Sequence changes in a minibinder against a Pre-C2HC domain-containing protein

The target is a Pre-C2HC domain-containing protein from Entelegynae.

Target sequence: MSNEAAANGSSSEGELDDLDCLNFPGDVDWSSTLVLRCDPKGAPYNMSDVVNALFHVVRRNEVFNLGPTFLNHAYTLSFKTTFAMENFVKFTRNPRFKGIKVKGQTCSLVRVPSKCVTVKVRNIPLEVDSVHIVSILKQYGTVVKTELIKSNFRGWFHVYTNERKFDLFLKSNVQVSDLPYGIEVKGLYGGVSVEERNPKCLECFYSGHKGDVCEYPGCILYKSK

Starting minibinder sequence: RSMSELKDALFNALLRYHFYGEEYNADIVYDLLSDDIAGASDDDKRELYQAIQESVAFVKANS

Folding the sequences together gives this model.
Amino acid sequence: MSNEAAANGSSSEGELDDLDCLNFPGDVDWSSTLVLRCDPKGAPYNMSDVVNALFHVVRRNEVFNLGPTFLNHAYTLSFKTTFAMENFVKFTRNPRFKGIKVKGQTCSLVRVPSKCVTVKVRNIPLEVDSVHIVSILKQYGTVVKTELIKSNFRGWFHVYTNERKFDLFLKSNVQVSDLPYGIEVKGLYGGVSVEERNPKCLECFYSGHKGDVCEYPGCILYKSK
Amino acid sequence: RSMSELKDALFNALLRYHFYGEEYNADIVYDLLSDDIAGASDDDKRELYQAIQESVAFVKANS
Repeated sequence: MSNEAAANGSSSEGELDDLDCLNFPGDVDWSSTLVLRCDPKGAPYNMSDVVNALFHVVRRNEVFNLGPTFLNHAYTLSFKTTFAMENFVKFTRNPRFKGIKVKGQTCSLVRVPSKCVTVKVRNIPLEVDSVHIVSILKQYGTVVKTELIKSNFRGWFHVYTNERKFDLFLKSNVQVSDLPYGIEVKGLYGGVSVEERNPKCLECFYSGHKGDVCEYPGCILYKSK
Repeated sequence: RSMSELKDALFNALLRYHFYGEEYNADIVYDLLSDDIAGASDDDKRELYQAIQESVAFVKANS
């Protein structure tokens, strides 16, 4: 059972894989949180260094929390609202923005990794309340959206099928492969399929948005995840 | 903190004020950096203030 060392060998290929070790539970709303990642070669970074570097960059009255992480080169920066966070991200994407430096080292801002997936459940009649399906899915993560699926047959577009969509933020220790292929609800068996949405992209928070691919070309951590 | 790093921080501050529609001019920005430059020489302070004036003009002209 020492194959963990062989799996760990692949981590030497990713320059920014270090953020993968941070724990962001799926039952917490991270939609207003960024990670400030500084170059590990300059670690450790003290809170005072970080506070001074951000003092004039961020509107401090919009910040809810600035705190250390387990990594001595990464901090969480959370905002009072998602709107404030999104405006700040938009500001930092300005081509003239000189970037953030802490102790002379370049730092980057990264959205909290999102394990948001769309789960389809089929073959459970709509007479069964979705709450019973959500109750089962809660062991895997937080259900943030439930949607009933309409027919795509001409003349029947207003009629619901037995399919349901659930947008689910997976728990930190749950992978997409851990999700079931079937569930049993009220003695009825339903099929479960999963549609991943950009598992390598940190910009898309909810899987239910059309065009939910994050297109932040300036995100320096985008490809390393 | 090097003069180059102070100038970059200054420029970022100006971009922020402009982005959020806040009132700014060279005096306002210089005053906000006062703690960052408290130990600097008079020559460095003068150079920084001139850089602020140039940056304000640049940001306003290119927005």

The structures and binding outcomes described here are computer predictions, not measurements.

1. The first design makes the change R1T at the binder's N-terminus, where Arg1 only grazes the target's Asn52 and Ala53. The variant is predicted to associate about as readily as the parent sequence, meaning the best design so far, and is not kept. Thr1 has no lasting contact with the target, which suggests that the arginine's light touch contributes little.

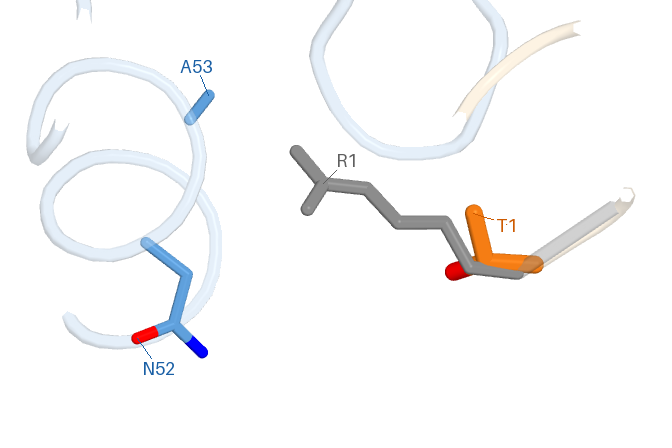
R1T beside target Asn52 and Ala53, with the old side chain in gray, the new one in orange and target residues in blue. Throughout, dashed lines are the polar contacts of just the one model drawn; the description keeps to bonds found in a majority of the models.

2. F58D changes a residue in the binder's third helix, where Phe58 rests against the target's Arg96. Predicted binding improves, and this design becomes the parent sequence. Asp58 forms a salt bridge with the same arginine. An aromatic ring can lie against an arginine, but a complementary negative charge appears to be worth more at this spot.

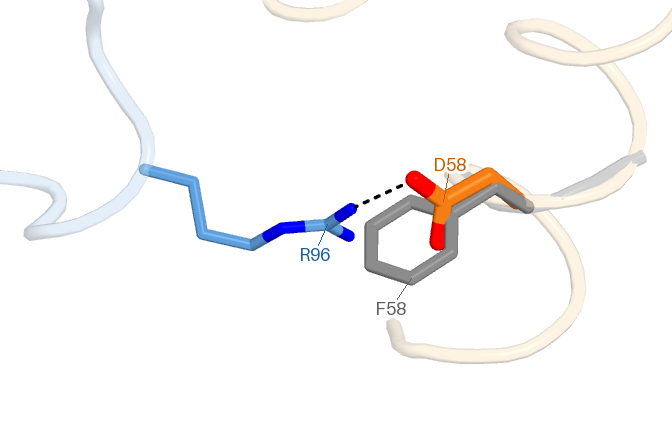
F58D shown with target Arg96.

3. F19I and V59E come together. Phe19, in the binder's first helix, sits against target Asn87, Lys90 and Phe91, while Val59 in its third helix just brushes target Arg96. Modelled binding worsens sharply, and both changes are dropped. The binder can no longer be placed reliably on the target, so there are no new contacts to interpret. A shorter, branched isoleucine may fail to cover the surface that the ring covers, but the new glutamate could also be responsible.

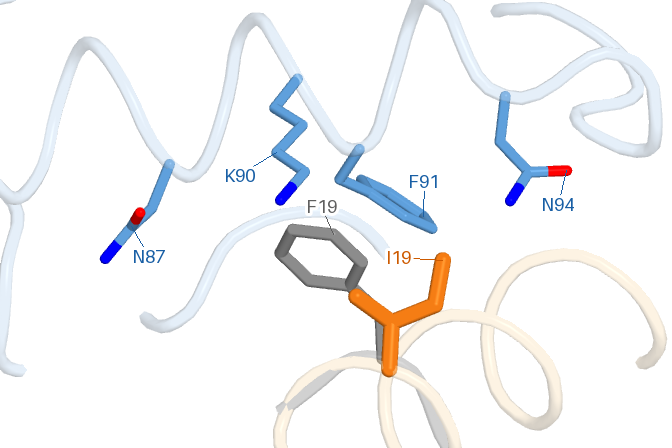
F19I shown with target Asn87, Lys90, Phe91 and Asn94.

4. L32E alters the binder's second helix, where Leu32 makes only marginal contact with target His56. Given this change, the binder is expected to bind better, so Glu32 joins Asp58 in the parent sequence. The glutamate lies against His56 and hydrogen bonds to it, while binder Arg16 loses a hydrogen bond to the backbone of target Val58. A plausible reason for the gain is that a carboxylate offers the histidine ring a polar partner, which leucine cannot.

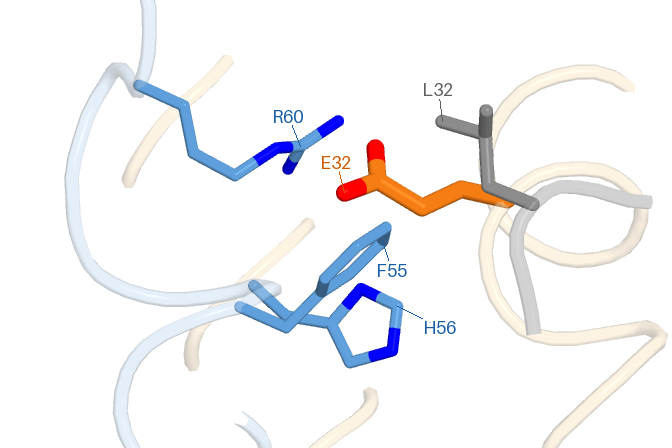
L32E shown with target Phe55, His56 and Arg60.

5. L15S replaces a leucine in the binder's first helix that nestles among target Phe91, Asn94, Arg96 and Phe97. The predicted advantage goes to the parent sequence by a wide margin, and Leu15 stays. Ser15 still touches Phe91 and Arg96 and hydrogen bonds to the Arg96 backbone, but it no longer reaches Asn94 or Phe97. Binder Val59 also settles against Arg96. These additions apparently cannot replace a sizeable hydrophobic side chain next to the target's aromatic rings.

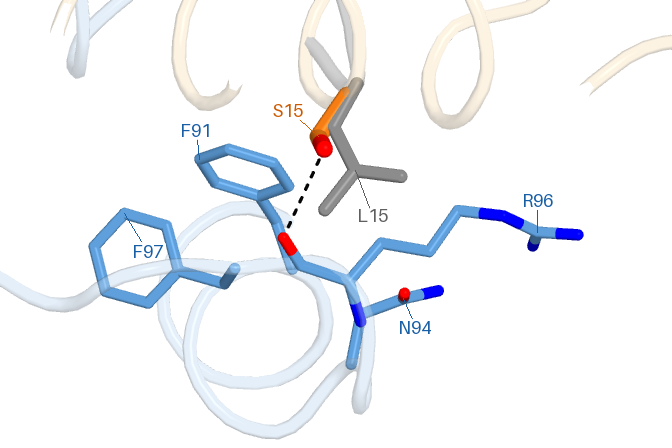
L15S shown with target Phe91, Asn94, Arg96 and Phe97.

6. E22L changes a binder loop residue that forms a salt bridge with target Arg59. The variant is computed to associate about as readily as the parent sequence, which keeps Glu22. Leu22 finds no stable partner, while binder Arg16 gains contact with target Val57 and is no longer near the like charge of target Arg60. Either this salt bridge is worth little, as is common for charge pairs exposed to water, or the adjustments around Arg16 offset its loss.

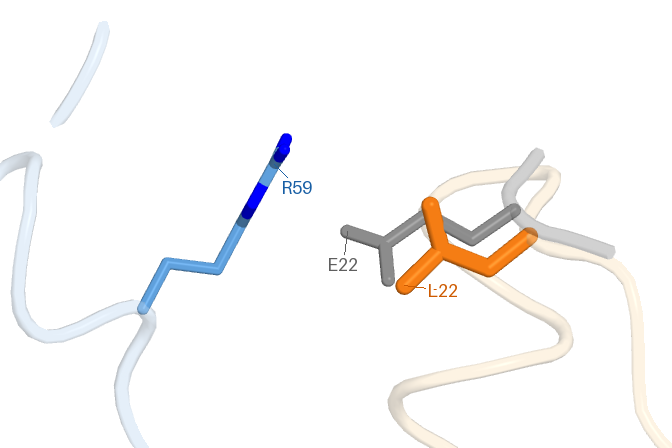
E22L shown with target Arg59.

7. D36A trims an aspartate in the binder's second helix that hydrogen bonds to target His56. Predicted binding remains comparable, and the change is not carried forward. Ala36 hardly reaches the histidine, and binder Glu32 loses both its hydrogen bond and its packing there. These polar contacts therefore seem dispensable, which is a reason for caution in crediting the gain from L32E to its hydrogen bond alone.

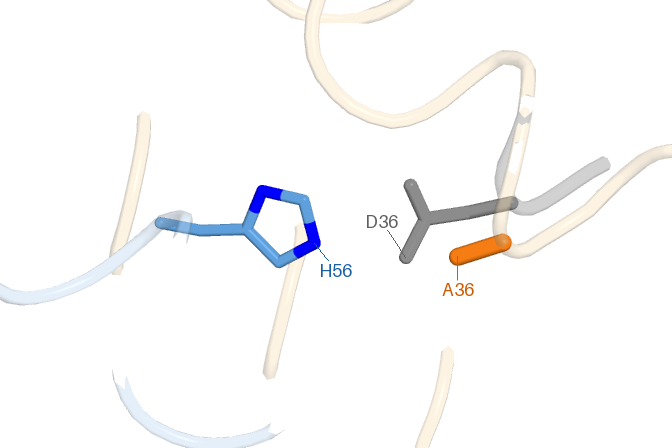
D36A shown with target His56.

8. This design pairs L14A with L33F. Leu14 in the binder's first helix has no consistent contact with the target, and Leu33 in its second helix leans on target His56. Modelled binding improves, and both changes enter the parent sequence. Ala14 stays out of the interface, Phe33 lies against His56, and binder Arg16 is no longer close to target Arg60. An aromatic ring may suit the flat histidine better than leucine does. The smaller residue at position 14 could also alter how the binder's helices fit together, so neither change can take the credit alone.

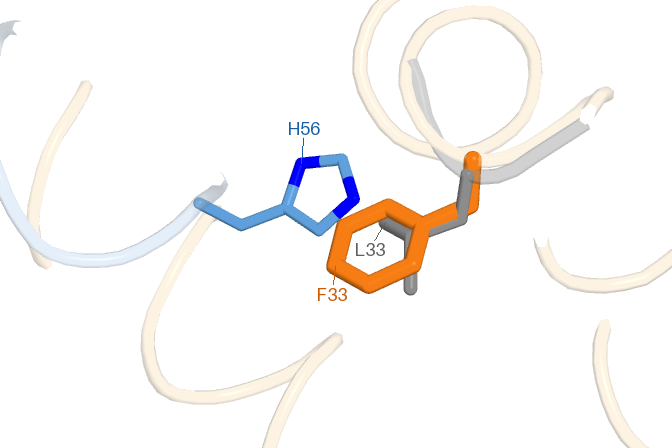
L33F shown with target His56.

9. N12Y and F19E both fall in the binder's first helix. Asn12 touches target Phe97 and Lys98 and hydrogen bonds to the backbone of Lys98 and Gly99, while Phe19 covers target Asn87, Lys90 and Phe91. With this pair the binder is expected to bind far worse, and neither change is kept. Tyr12 contacts Phe91 and Phe97 and retains the bond to Lys98, but loses the one to Gly99. Glu19 touches target Phe91 and Asn94, hydrogen bonds to Asn94, and has a backbone hydrogen bond with Lys90. Elsewhere, binder Asp8 and Phe11 let go of Lys98, binder Tyr20 meets Asn87, and binder Arg16 approaches the like charge of target Arg59. The likely costs are a poorer fit along the target's loop and a charge where a ring used to sit, though their shares cannot be separated.

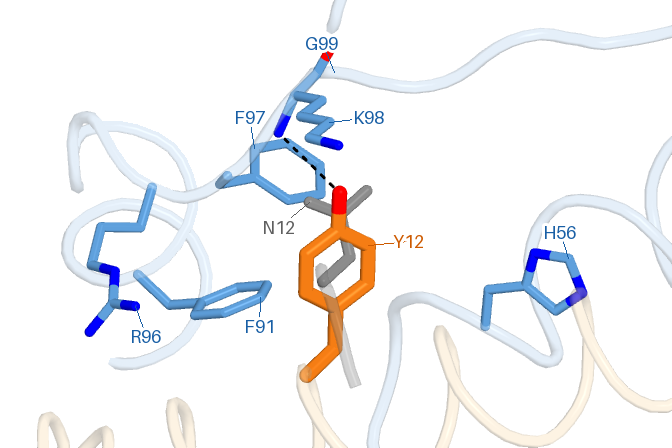
N12Y shown with target His56, Phe91, Arg96, Phe97, Lys98 and Gly99.

10. N62H sits near the end of the binder's third helix, where Asn62 skims target Arg96. Against the parent sequence the prediction is a tie, so Asn62 stays. His62 makes fuller contact with the arginine, but to no evident benefit, perhaps because binder Phe11, Leu15 and Asp58 already engage that residue.

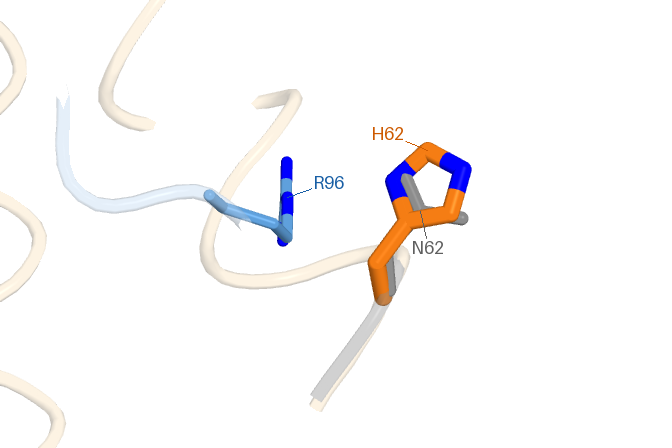
N62H shown with target Arg96.

11. E32Y replaces the second-helix glutamate that rests on target His56 and hydrogen bonds to it. The variant is predicted to associate less readily than the parent sequence, so Glu32 remains. Tyr32 still lies against His56, but its hydrogen bond goes to the backbone of target Phe55. Binder Arg16 trades its bond to the His56 backbone for one to the backbone of target Val58, and now touches Val57 and Val58. Since glutamate outranks both leucine and tyrosine here, the site may prefer a negative charge to neutral bulk.

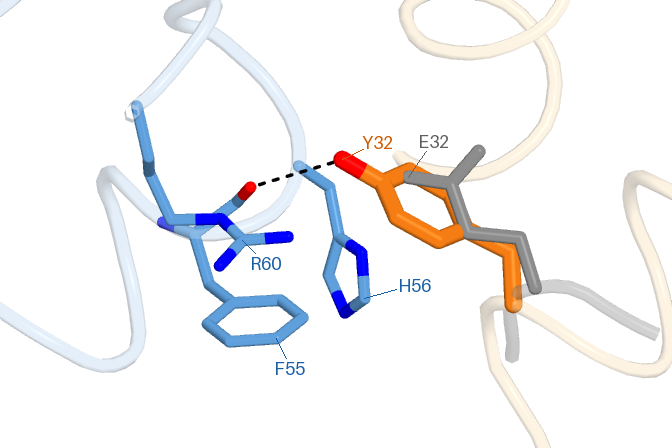
E32Y shown with target Phe55, His56 and Arg60.

12. R1Q and N25D change two binder loop positions. In the current parent sequence Arg1 hydrogen bonds to the backbone of target Asn52, while Asn25 has no regular partner on the target. Computed binding remains comparable, and neither change is adopted. Neither Gln1 nor Asp25 keeps up a contact with the target. As with R1T, the terminal arginine looks optional, possibly because a flexible chain end makes a poor anchor.

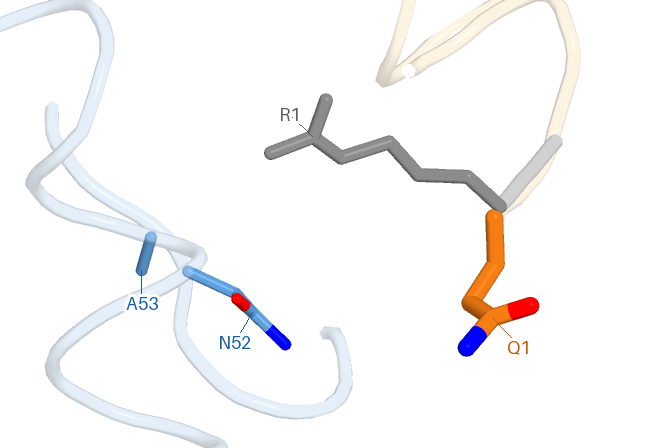
R1Q shown with target Asn52 and Ala53.

13. K60R exchanges one positive residue for another in the binder's third helix, where Lys60 makes no sustained contact with the target. Predicted binding holds, and the parent sequence is unchanged. The new arginine does not engage the target either, so this conservative swap probably leaves the interface as it is.

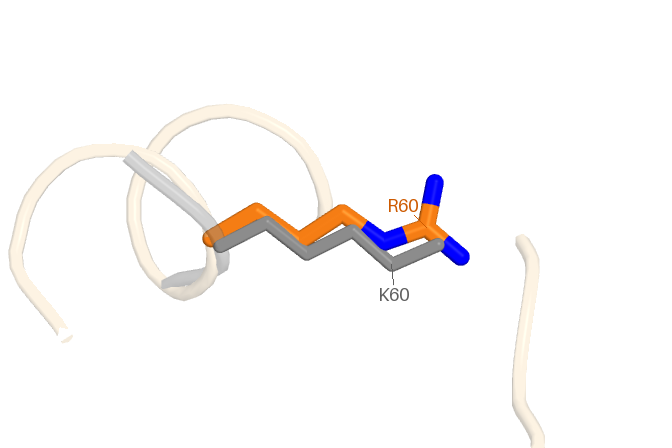
K60R, with no target residue near enough to be drawn.

14. A40M lengthens a side chain in a binder loop, where Ala40 lies clear of the target. Given this change, the binder is expected to bind much as before, and Ala40 is retained. Met40 also stays off the target, and its extra hydrophobic surface presumably has nothing there to cover.

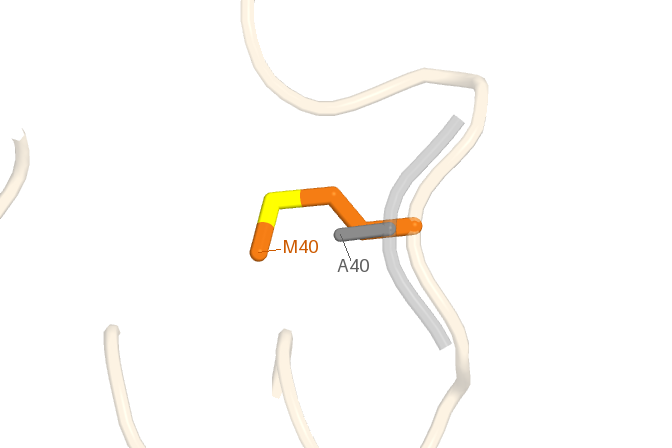
A40M, with no target residue within drawing range.

15. E22R and D58W replace two acidic binder residues: Glu22 in a loop forms a salt bridge with target Arg59, and Asp58 in the third helix forms one with target Arg96. The predicted advantage lies heavily with the parent sequence, and both changes are discarded. Arg22 puts a positive charge beside Arg59, and Trp58 lies against Arg96 without pairing with its charge. Binder Arg16 now touches target Arg59 and nears target Arg60, while binder Asp36 loses its packing against target His56. Charge repulsion and the loss of the Asp58 salt bridge probably both contribute, though this design cannot separate them. That reading fits the tolerance of neutral leucine at position 22 and the lower rank of phenylalanine at position 58.

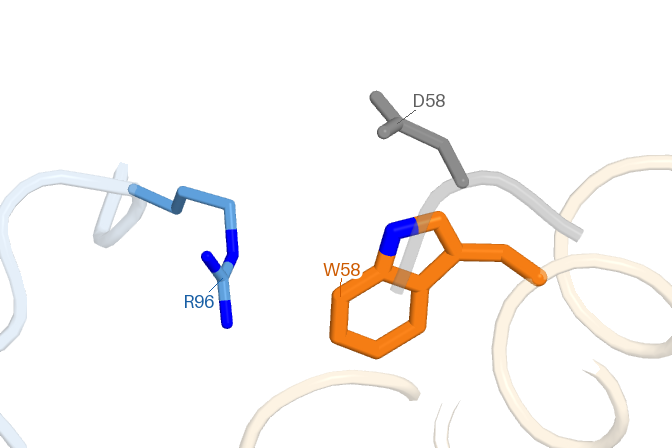
D58W shown with target Arg96.

The best of the series is design 8, which carries L14A, L32E, L33F and F58D. It is predicted to bind far better than the starting sequence, and its interface is modelled with confidence.

Final minibinder sequence: RSMSELKDALFNAALRYHFYGEEYNADIVYDEFSDDIAGASDDDKRELYQAIQESVADVKANS

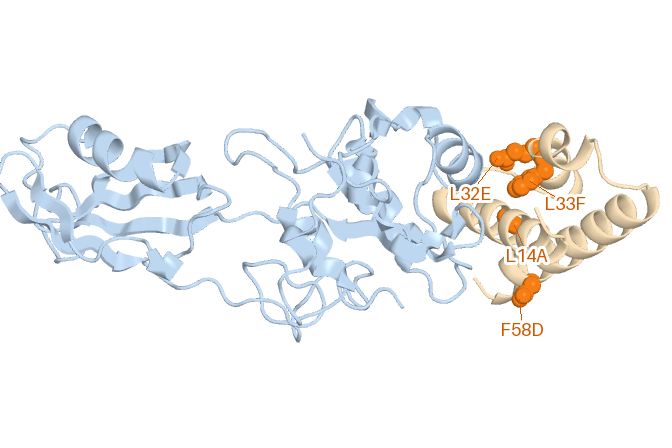
The whole final complex, with the target in pale blue, the binder in pale orange and the side chains that differ from the start as orange spheres.

For this target, the predictions favor a binder whose first helix brings large hydrophobic side chains to the surface around target Phe91 and Phe97. Binder Leu15 has the clearest support. Phe19 probably matters too, as may Asn12 with its hydrogen bonds to the target backbone, but both are changed only alongside another residue. Binder Asp8, Phe11, Arg16 and Tyr20 also line the interface, and their preferences are untested.

Around that core, the predictions favor acidic residues at binder position 58, facing target Arg96, and at position 32, facing target His56. Phenylalanine at binder position 33 is favored when paired with alanine at 14. The changes tried at binder positions 1, 25, 36, 40, 60 and 62 make little predicted difference, as does leucine at 22. The choices to avoid are a small polar residue at 15, aromatic residues in place of the acids at 32 and 58, and, on the less certain evidence of paired changes, losing the ring at 19, adding bulk at 12, glutamate at 59 or a positive charge at 22 beside the target's Arg59.